A Helical Minibinder on a SnoaL-like Domain

The surface covered by the binder lay where a helix of the target met the strands beside it, and it mixed nonpolar side chains with acidic and basic ones. The target was a SnoaL-like domain-containing protein from Hyphomicrobiales, and the binder was a 91-residue miniprotein. All structures and binding effects described here came from computation rather than measurement.

Target sequence: MSLDASGFDQAVEEYHLALDEFMKGNPAPAKKLFSQRDDVTLGNPFGPFAHGWKQVVETMEQAASNYRDGDASGFENIAKCVTSELAYIVEVERLRSKVGGRSDVTPLALRATSVFRPEDGLWKIVHRHADPITTAQPADSVLR

Starting binder: SEVKERISKQADRLDAYGEKALKSSDLSDDQKERLFDLLNSSKENVSDLLGSLNELSVEQAEFDFRYIVLKFKNVFGDNPEFDKFVEELFQ

Co-folded model of the target and the binder:
Amino acid sequence: MSLDASGFDQAVEEYHLALDEFMKGNPAPAKKLFSQRDDVTLGNPFGPFAHGWKQVVETMEQAASNYRDGDASGFENIAKCVTSELAYIVEVERLRSKVGGRSDVTPLALRATSVFRPEDGLWKIVHRHADPITTAQPADSVLR
Amino acid sequence: SEVKERISKQADRLDAYGEKALKSSDLSDDQKERLFDLLNSSKENVSDLLGSLNELSVEQAEFDFRYIVLKFKNVFGDNPEFDKFVEELFQ
Repeated sequence: MSLDASGFDQAVEEYHLALDEFMKGNPAPAKKLFSQRDDVTLGNPFGPFAHGWKQVVETMEQAASNYRDGDASGFENIAKCVTSELAYIVEVERLRSKVGGRSDVTPLALRATSVFRPEDGLWKIVHRHADPITTAQPADSVLR
Repeated sequence: SEVKERISKQADRLDAYGEKALKSSDLSDDQKERLFDLLNSSKENVSDLLGSLNELSVEQAEFDFRYIVLKFKNVFGDNPEFDKFVEELFQ
């Protein structure tokens, strides 16, 4: 089991490659990296949190259907923490895609937190939270 | 700048590697289509990266370019020849 920083860096690389595929509408690589246990969670930009493998898979498939013909162009690391029991990254993800049926590839940026846990010798994602709030917003933007 | 010249030369070598692979009989038609698309998108990403160097640290610029190269694993998979190319590219 590679639980050191080198093994975690490899898991993050696989995750970054999976996000590139996700921008093409292909969620399969990302599904392989998520935990399949009941405590997995996902909060993506398109809706409320998903909890448990079944909801998380459905949420990923719905989200991937909003993306076509894109790629991930880069990642800005804000923070990283690795322990033997849990690791996380905080990033700004720079992405491009045909979003929501649009005909043009348009850039988007997400701030994201991804939390990983060792499962059977592999780093698995147990939580992802991502949203498009990458620039300052007026105070009333927090209101519904 | 030294960073701009180095990345530009490395990108030319990546392009040459990918274009040679497109002519290879070792890739399926589907892999060649994916590689063609990747070569086009990587040229766009390199152009954007080089245009943004004034706004990036050297470390971020090098990370971004290494990620552009890493994306070729989506076509080549676990490929020792590609792994060796990557090692030499960043030597």

Binder helix 3 spanned the target's helical residues E13, H16, L17 and D20 and the strand running from D71 to E76, while helix 2 added mostly polar contacts. Each mutant was made from the current lead, initially the starting binder. Throughout, swapped residues belong to the binder and their contact partners to the target.

The first mutant, R34→E/Q60→H, replaced an arginine salt-bridged to E21 and a glutamine that touched E76 and hydrogen-bonded to the F75 backbone. Predicted binding was far weaker, and no reliable complex emerged. A glutamate facing E21 may have turned attraction into repulsion.

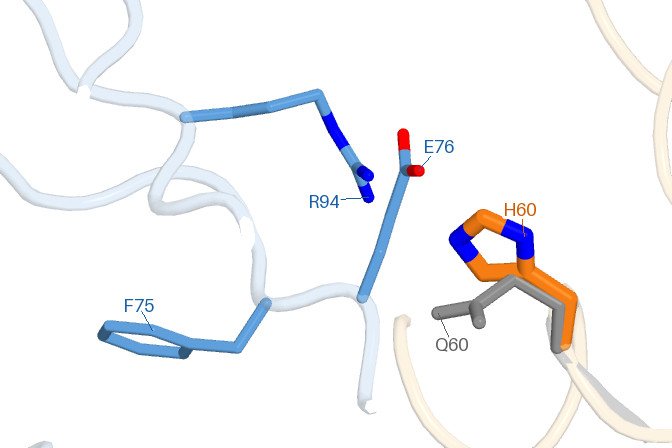
Q60→H overlaid on the lead's pose near F75, E76 and R94, with the old side chain gray, the new one orange and target residues blue. Here and below, any dashes link polar atoms that lie close in one sampled model; the text follows the consensus of the predictions, so the two can differ.

R34→H/E44→A changed both salt-bridging residues of helix 2, the partners of E21 and R96. It scored below the current lead. H34 only grazed E21 and K24, and A44 hardly reached R96, suggesting that at least one charge pair was useful.

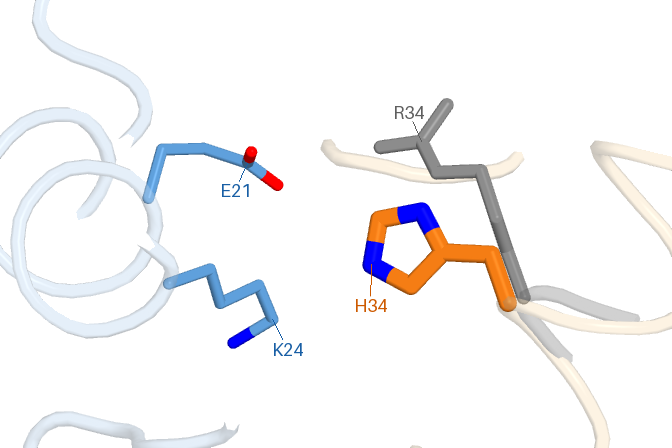
R34→H beside target E21 and K24.

E44→I/L70→Y altered the partner of R96 and a leucine resting on E13 and L17. Predicted binding fell steeply, and the binder could not be placed with confidence. Isoleucine cannot form a salt bridge, and tyrosine may have been too bulky against the target helix.

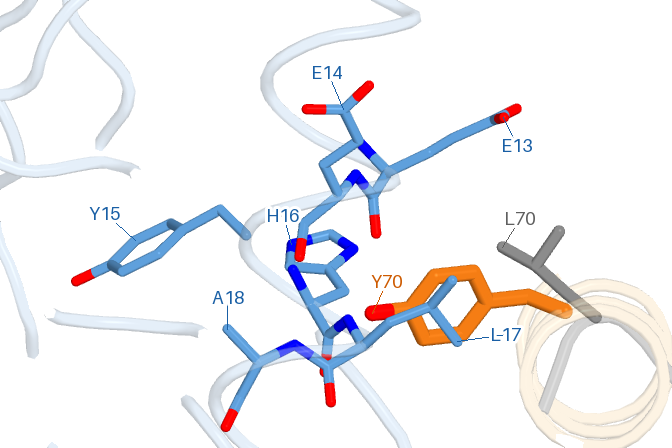
L70→Y overlaid on the lead's pose, along target residues E13 to A18.

In F63→D/K71→R, the original phenylalanine lay against F75, while the lysine touched L17, bridged D20 and D71, and hydrogen-bonded to the A72 backbone. The mutant scored far below the lead. R71 kept the polar contacts and binder S41 gained a hydrogen bond to target D71, but D63 had no stable partner. A carboxylate near F75, or the lost L17 contact, may have been costly.

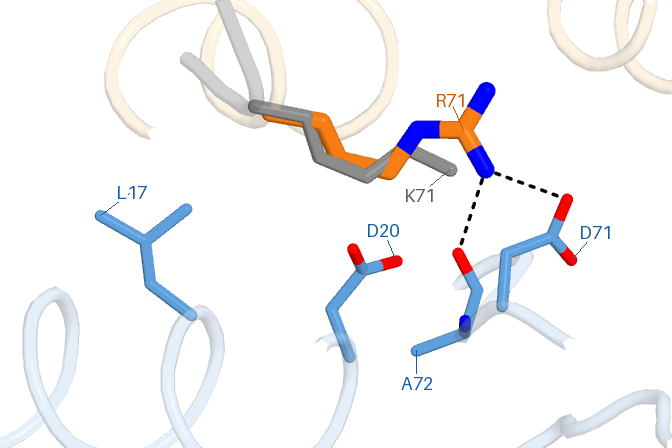
K71→R among target L17, D20, D71 and A72.

E44→D/L70→Y shortened the acid paired with R96 and again replaced the leucine on E13 and L17. The result was much weaker predicted binding, with no dependable pose. Keeping the charge did not rescue the tyrosine-bearing design, although aspartate's shorter reach could itself have hurt.

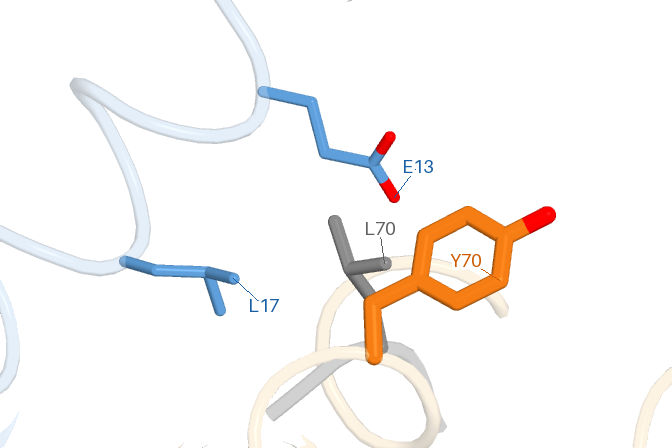
L70→Y beside target E13 and L17.

Q60→P/K71→I replaced the residues bonded to the F75 and A72 backbones, the lysine also bridging D20 and D71. This pair scored far lower and gave no convincing complex. Proline probably disturbed helix 3, and isoleucine offered the two acids no countercharge.

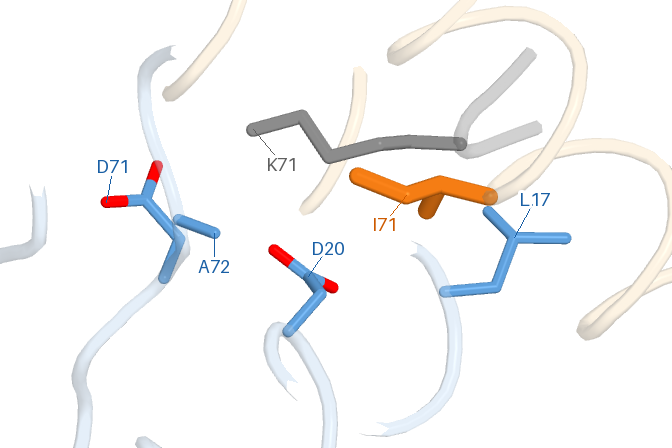
K71→I overlaid on the lead's pose, near target L17, D20, D71 and A72.

R34→N/E44→I returned to the partners of E21 and R96. Modelled binding was far weaker and the placement uncertain. The histidine and alanine pair had given up the same bridges at less cost, so these particular side chains probably carried an additional penalty.

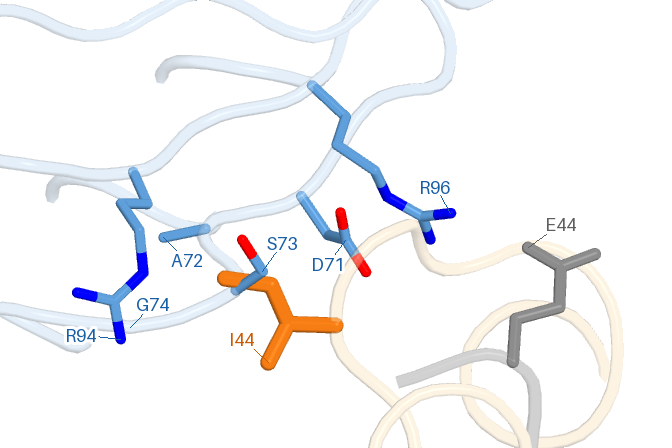
E44→I overlaid on the lead's pose, near target D71 to G74, R94 and R96.

L70→R/N74→R put arginines in place of the leucine on E13 and L17 and an asparagine hydrogen-bonded to D20. It scored far below the current lead, without a well-defined pose. Although this target helix is acidic, added positive charge apparently could not replace a close fit around L17.

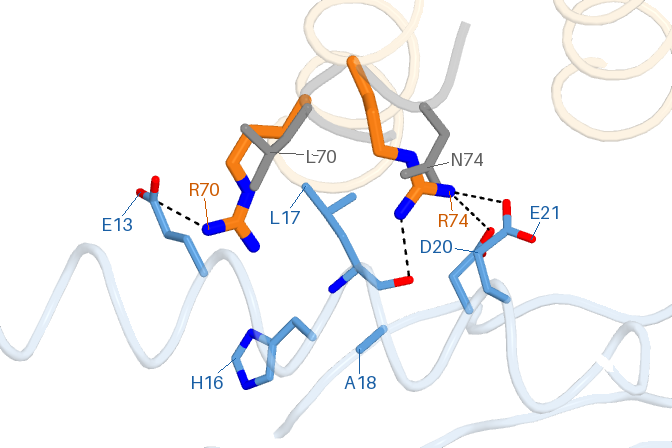
L70→R and N74→R facing target E13, H16, L17, A18, D20 and E21.

D64→F/Y67→F replaced an aspartate salt-bridged to R94 and a tyrosine that contacted H16, A72, S73 and F75 and hydrogen-bonded to the H16 backbone. Predicted binding was stronger, and this mutant became the current lead. F64 lay across S73, G74 and R94, while F67 retained H16, A72 and F75. Elsewhere, binder N45 gained a hydrogen bond to S73, F63 reached H16 and N74 reached L17, though Q60 lost its bond to F75. Target G74, lacking a side chain, plausibly left a flat site for a ring, but neither swap was tested alone.

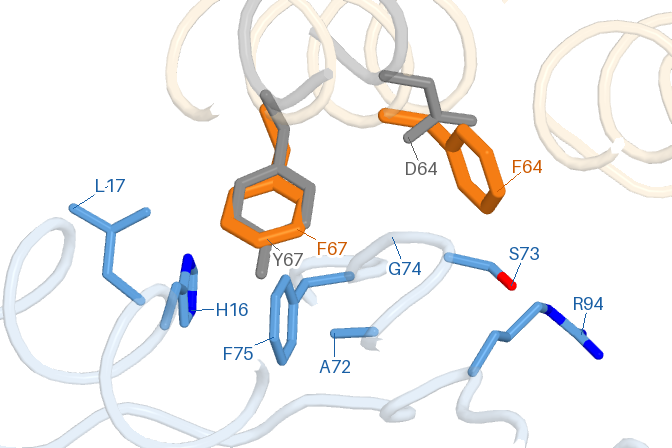
D64→F and Y67→F with target H16, L17, A72 to F75, and R94.

Q60→H/I68→N changed two residues that only brushed E76 and S73, respectively. It scored below the new lead. H60 settled against E76, but N68 made no lasting contact and binder N74 lost L17. Asparagine may have supported helix 3 less well than isoleucine.

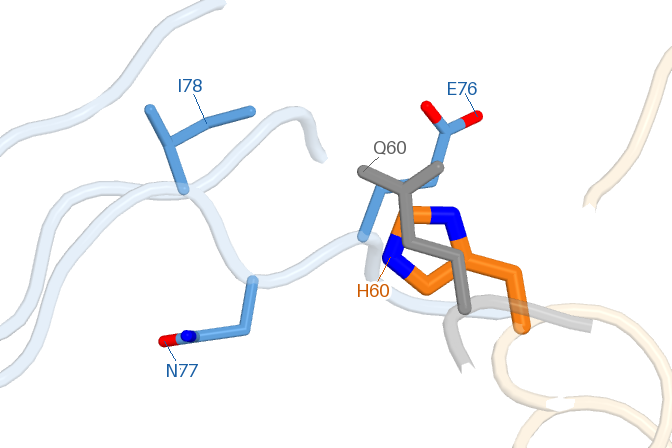
Q60→H near target E76, N77 and I78.

D12→Q/F63→G combined a helix 1 position that had no regular target contact with a ring resting on H16 and F75. Predicted binding became far stronger, and both swaps were carried into the current lead. Neither new residue held a steady contact, so direct interactions did not explain the gain. Removing the ring may have let its neighbors settle, since binder F64 now also reached F75 and E76, and F67 reached L17. A contribution from Q12 could not be excluded.

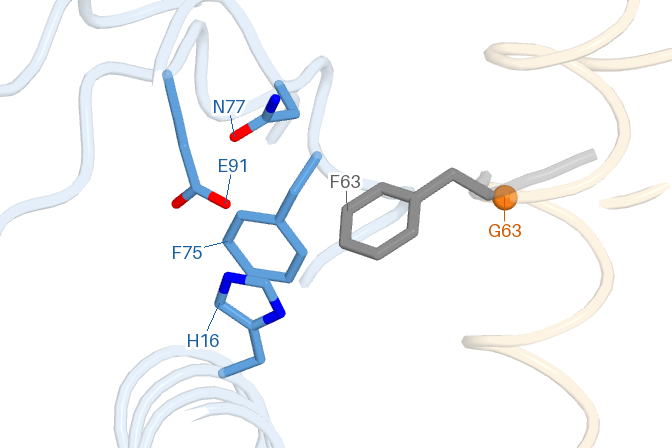
F63→G near target H16, F75, N77 and E91.

S41→E/N45→H altered a serine lightly touching D71 and R96 and an asparagine now hydrogen-bonded to D71, S73 and R96. Computed binding weakened. H45 preserved those bonds, but E41 brought negative charge close to D71, a likely source of repulsion. Binder N74 also lost L17.

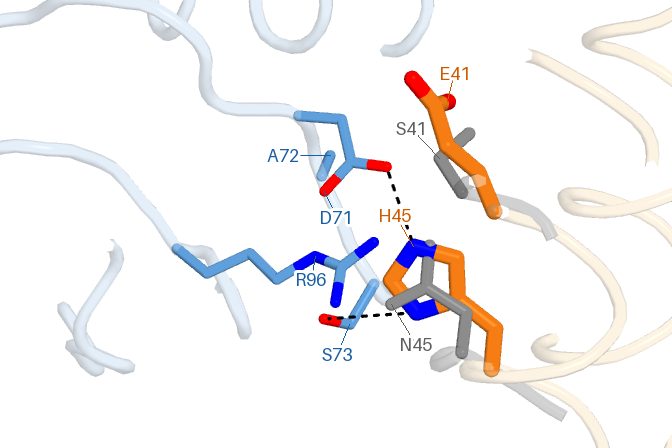
S41→E and N45→H beside target D71, A72, S73 and R96.

S57→P/F64→D changed a loop serine with no stable partner and the ring covering G74, F75, E76 and R94. The mutant scored below the lead. D64 recovered its salt bridge to R94, P57 found no partner, and binder N74 again lost L17. The bridge seemed worth less than the ring's broad packing, though proline may have contributed.

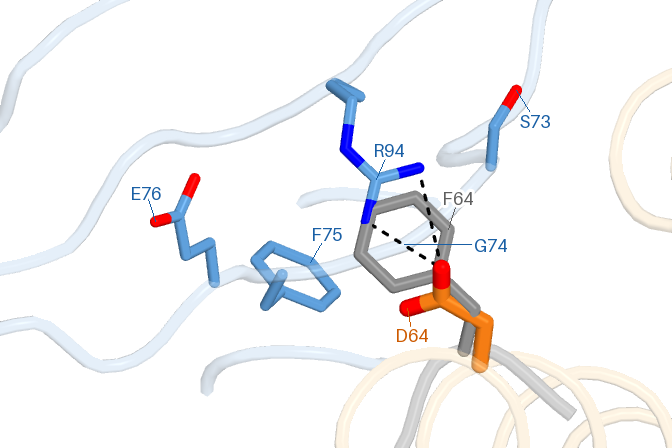
F64→D beside target S73 to E76 and R94.

F64→Y/K71→H added a hydroxyl to that same ring and replaced the lysine holding D20, D71 and the A72 backbone. Predicted binding was much weaker, with no trustworthy pose. Histidine, short and mostly neutral, probably could not bridge both acids, and the hydroxyl may have fitted poorly.

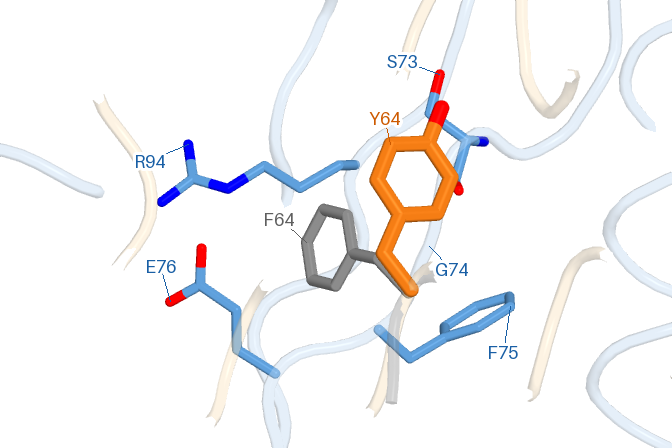
F64→Y overlaid on the lead's pose, near target S73 to E76 and R94.

L56→Y/F64→W enlarged a loop leucine touching E76 and the ring over G74 to E76 and R94. It scored far below the lead. Both residues kept their partners and added hydrogen bonds, Y56 to E76 and W64 to the F75 backbone, while binder N74 lost L17. These contacts hardly explained so large a drop, though extra bulk may have shifted the helix.

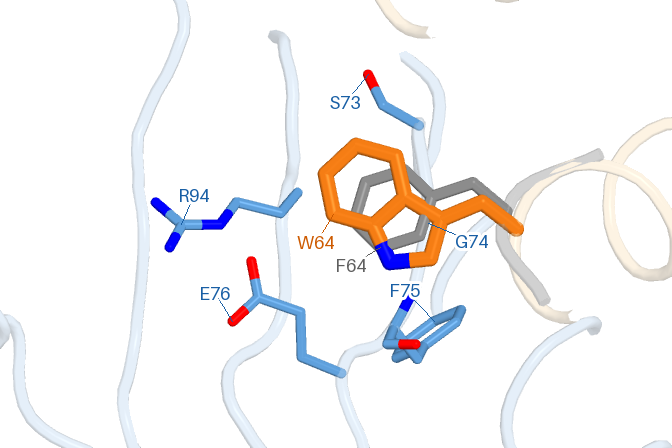
F64→W beside target S73 to E76 and R94.

F64→Y/F67→Y gave hydroxyls to the ring over G74 and the ring against H16, L17, A72 and F75. Modelled binding dropped sharply, and the docking was uncertain. Tyrosine 67 had been accommodated in the starting binder, but one or both hydroxyls may have been hard to bury in this interface.

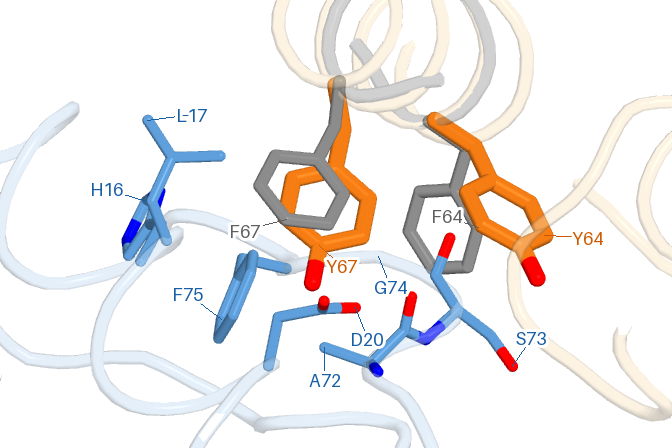
F64→Y and F67→Y overlaid on the lead's pose, near target H16, L17, D20 and A72 to F75.

N45→R/F67→Y replaced the asparagine bonded to D71, S73 and R96 and the ring against H16, L17, A72 and F75. It scored far lower than the lead. Y67 hydrogen-bonded to D20 and the H16 backbone, and binder Q60 to E76, but R45 sat against the like-charged R96. Binder E44 lost its bridge to R96, and F64 lost F75. Repulsion and disturbed packing probably outweighed the new bonds.

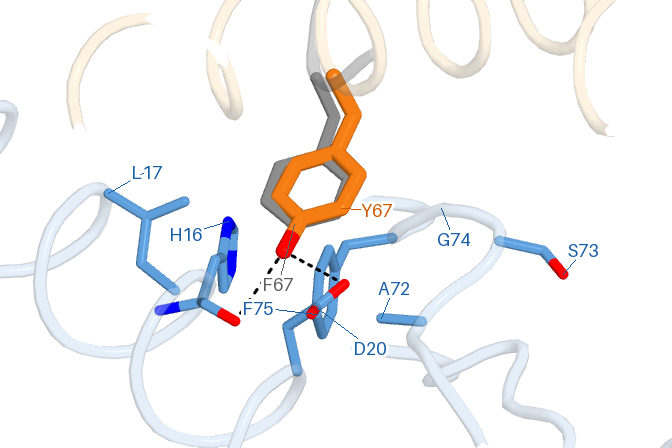
F67→Y among target H16, L17, D20 and A72 to F75.

The best design overall therefore carried D12→Q/F63→G/D64→F/Y67→F. Its interface was confidently modelled, and its predicted binding was far stronger than that of the starting binder.

Final binder: SEVKERISKQAQRLDAYGEKALKSSDLSDDQKERLFDLLNSSKENVSDLLGSLNELSVEQAEGFFRFIVLKFKNVFGDNPEFDKFVEELFQ

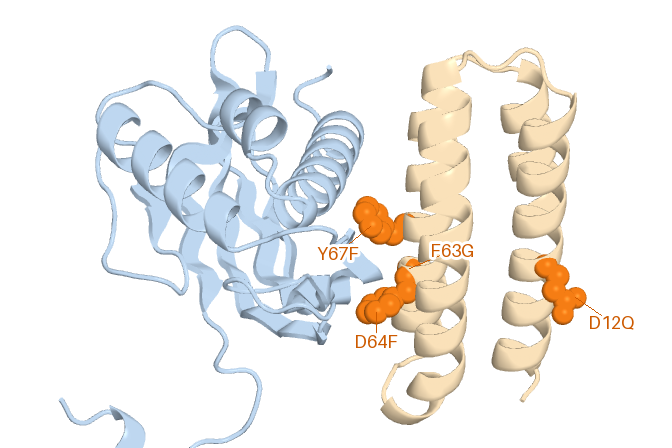
The final complex, with the target pale blue, the binder pale orange and side chains that differ from the start as orange spheres.

Against this target, the predictions favored a nonpolar face on binder helix 3, with phenylalanine at 64 over G74 to E76 and R94, phenylalanine at 67 between H16, L17, A72 and F75, and leucine at 70 on E13 and L17. Position 63 needed no side chain. Around that face they favored matched polar groups: lysine at 71 for D20 and D71, glutamate at 44 for R96, and asparagine at 45 for D71, S73 and R96. At the edges, binder L56 and Q60 covered E76, and N74 touched L17.

The predictions disfavored designs with larger or hydroxyl-bearing rings at 64 and 67, tyrosine or arginine at 70, proline within helix 3, lost charges at 44 or 71, or like charges beside target D71 and R96. Extra hydrogen bonds did not guarantee stronger predicted binding. Because every mutant carried two swaps, each preference at a single position remained an inference.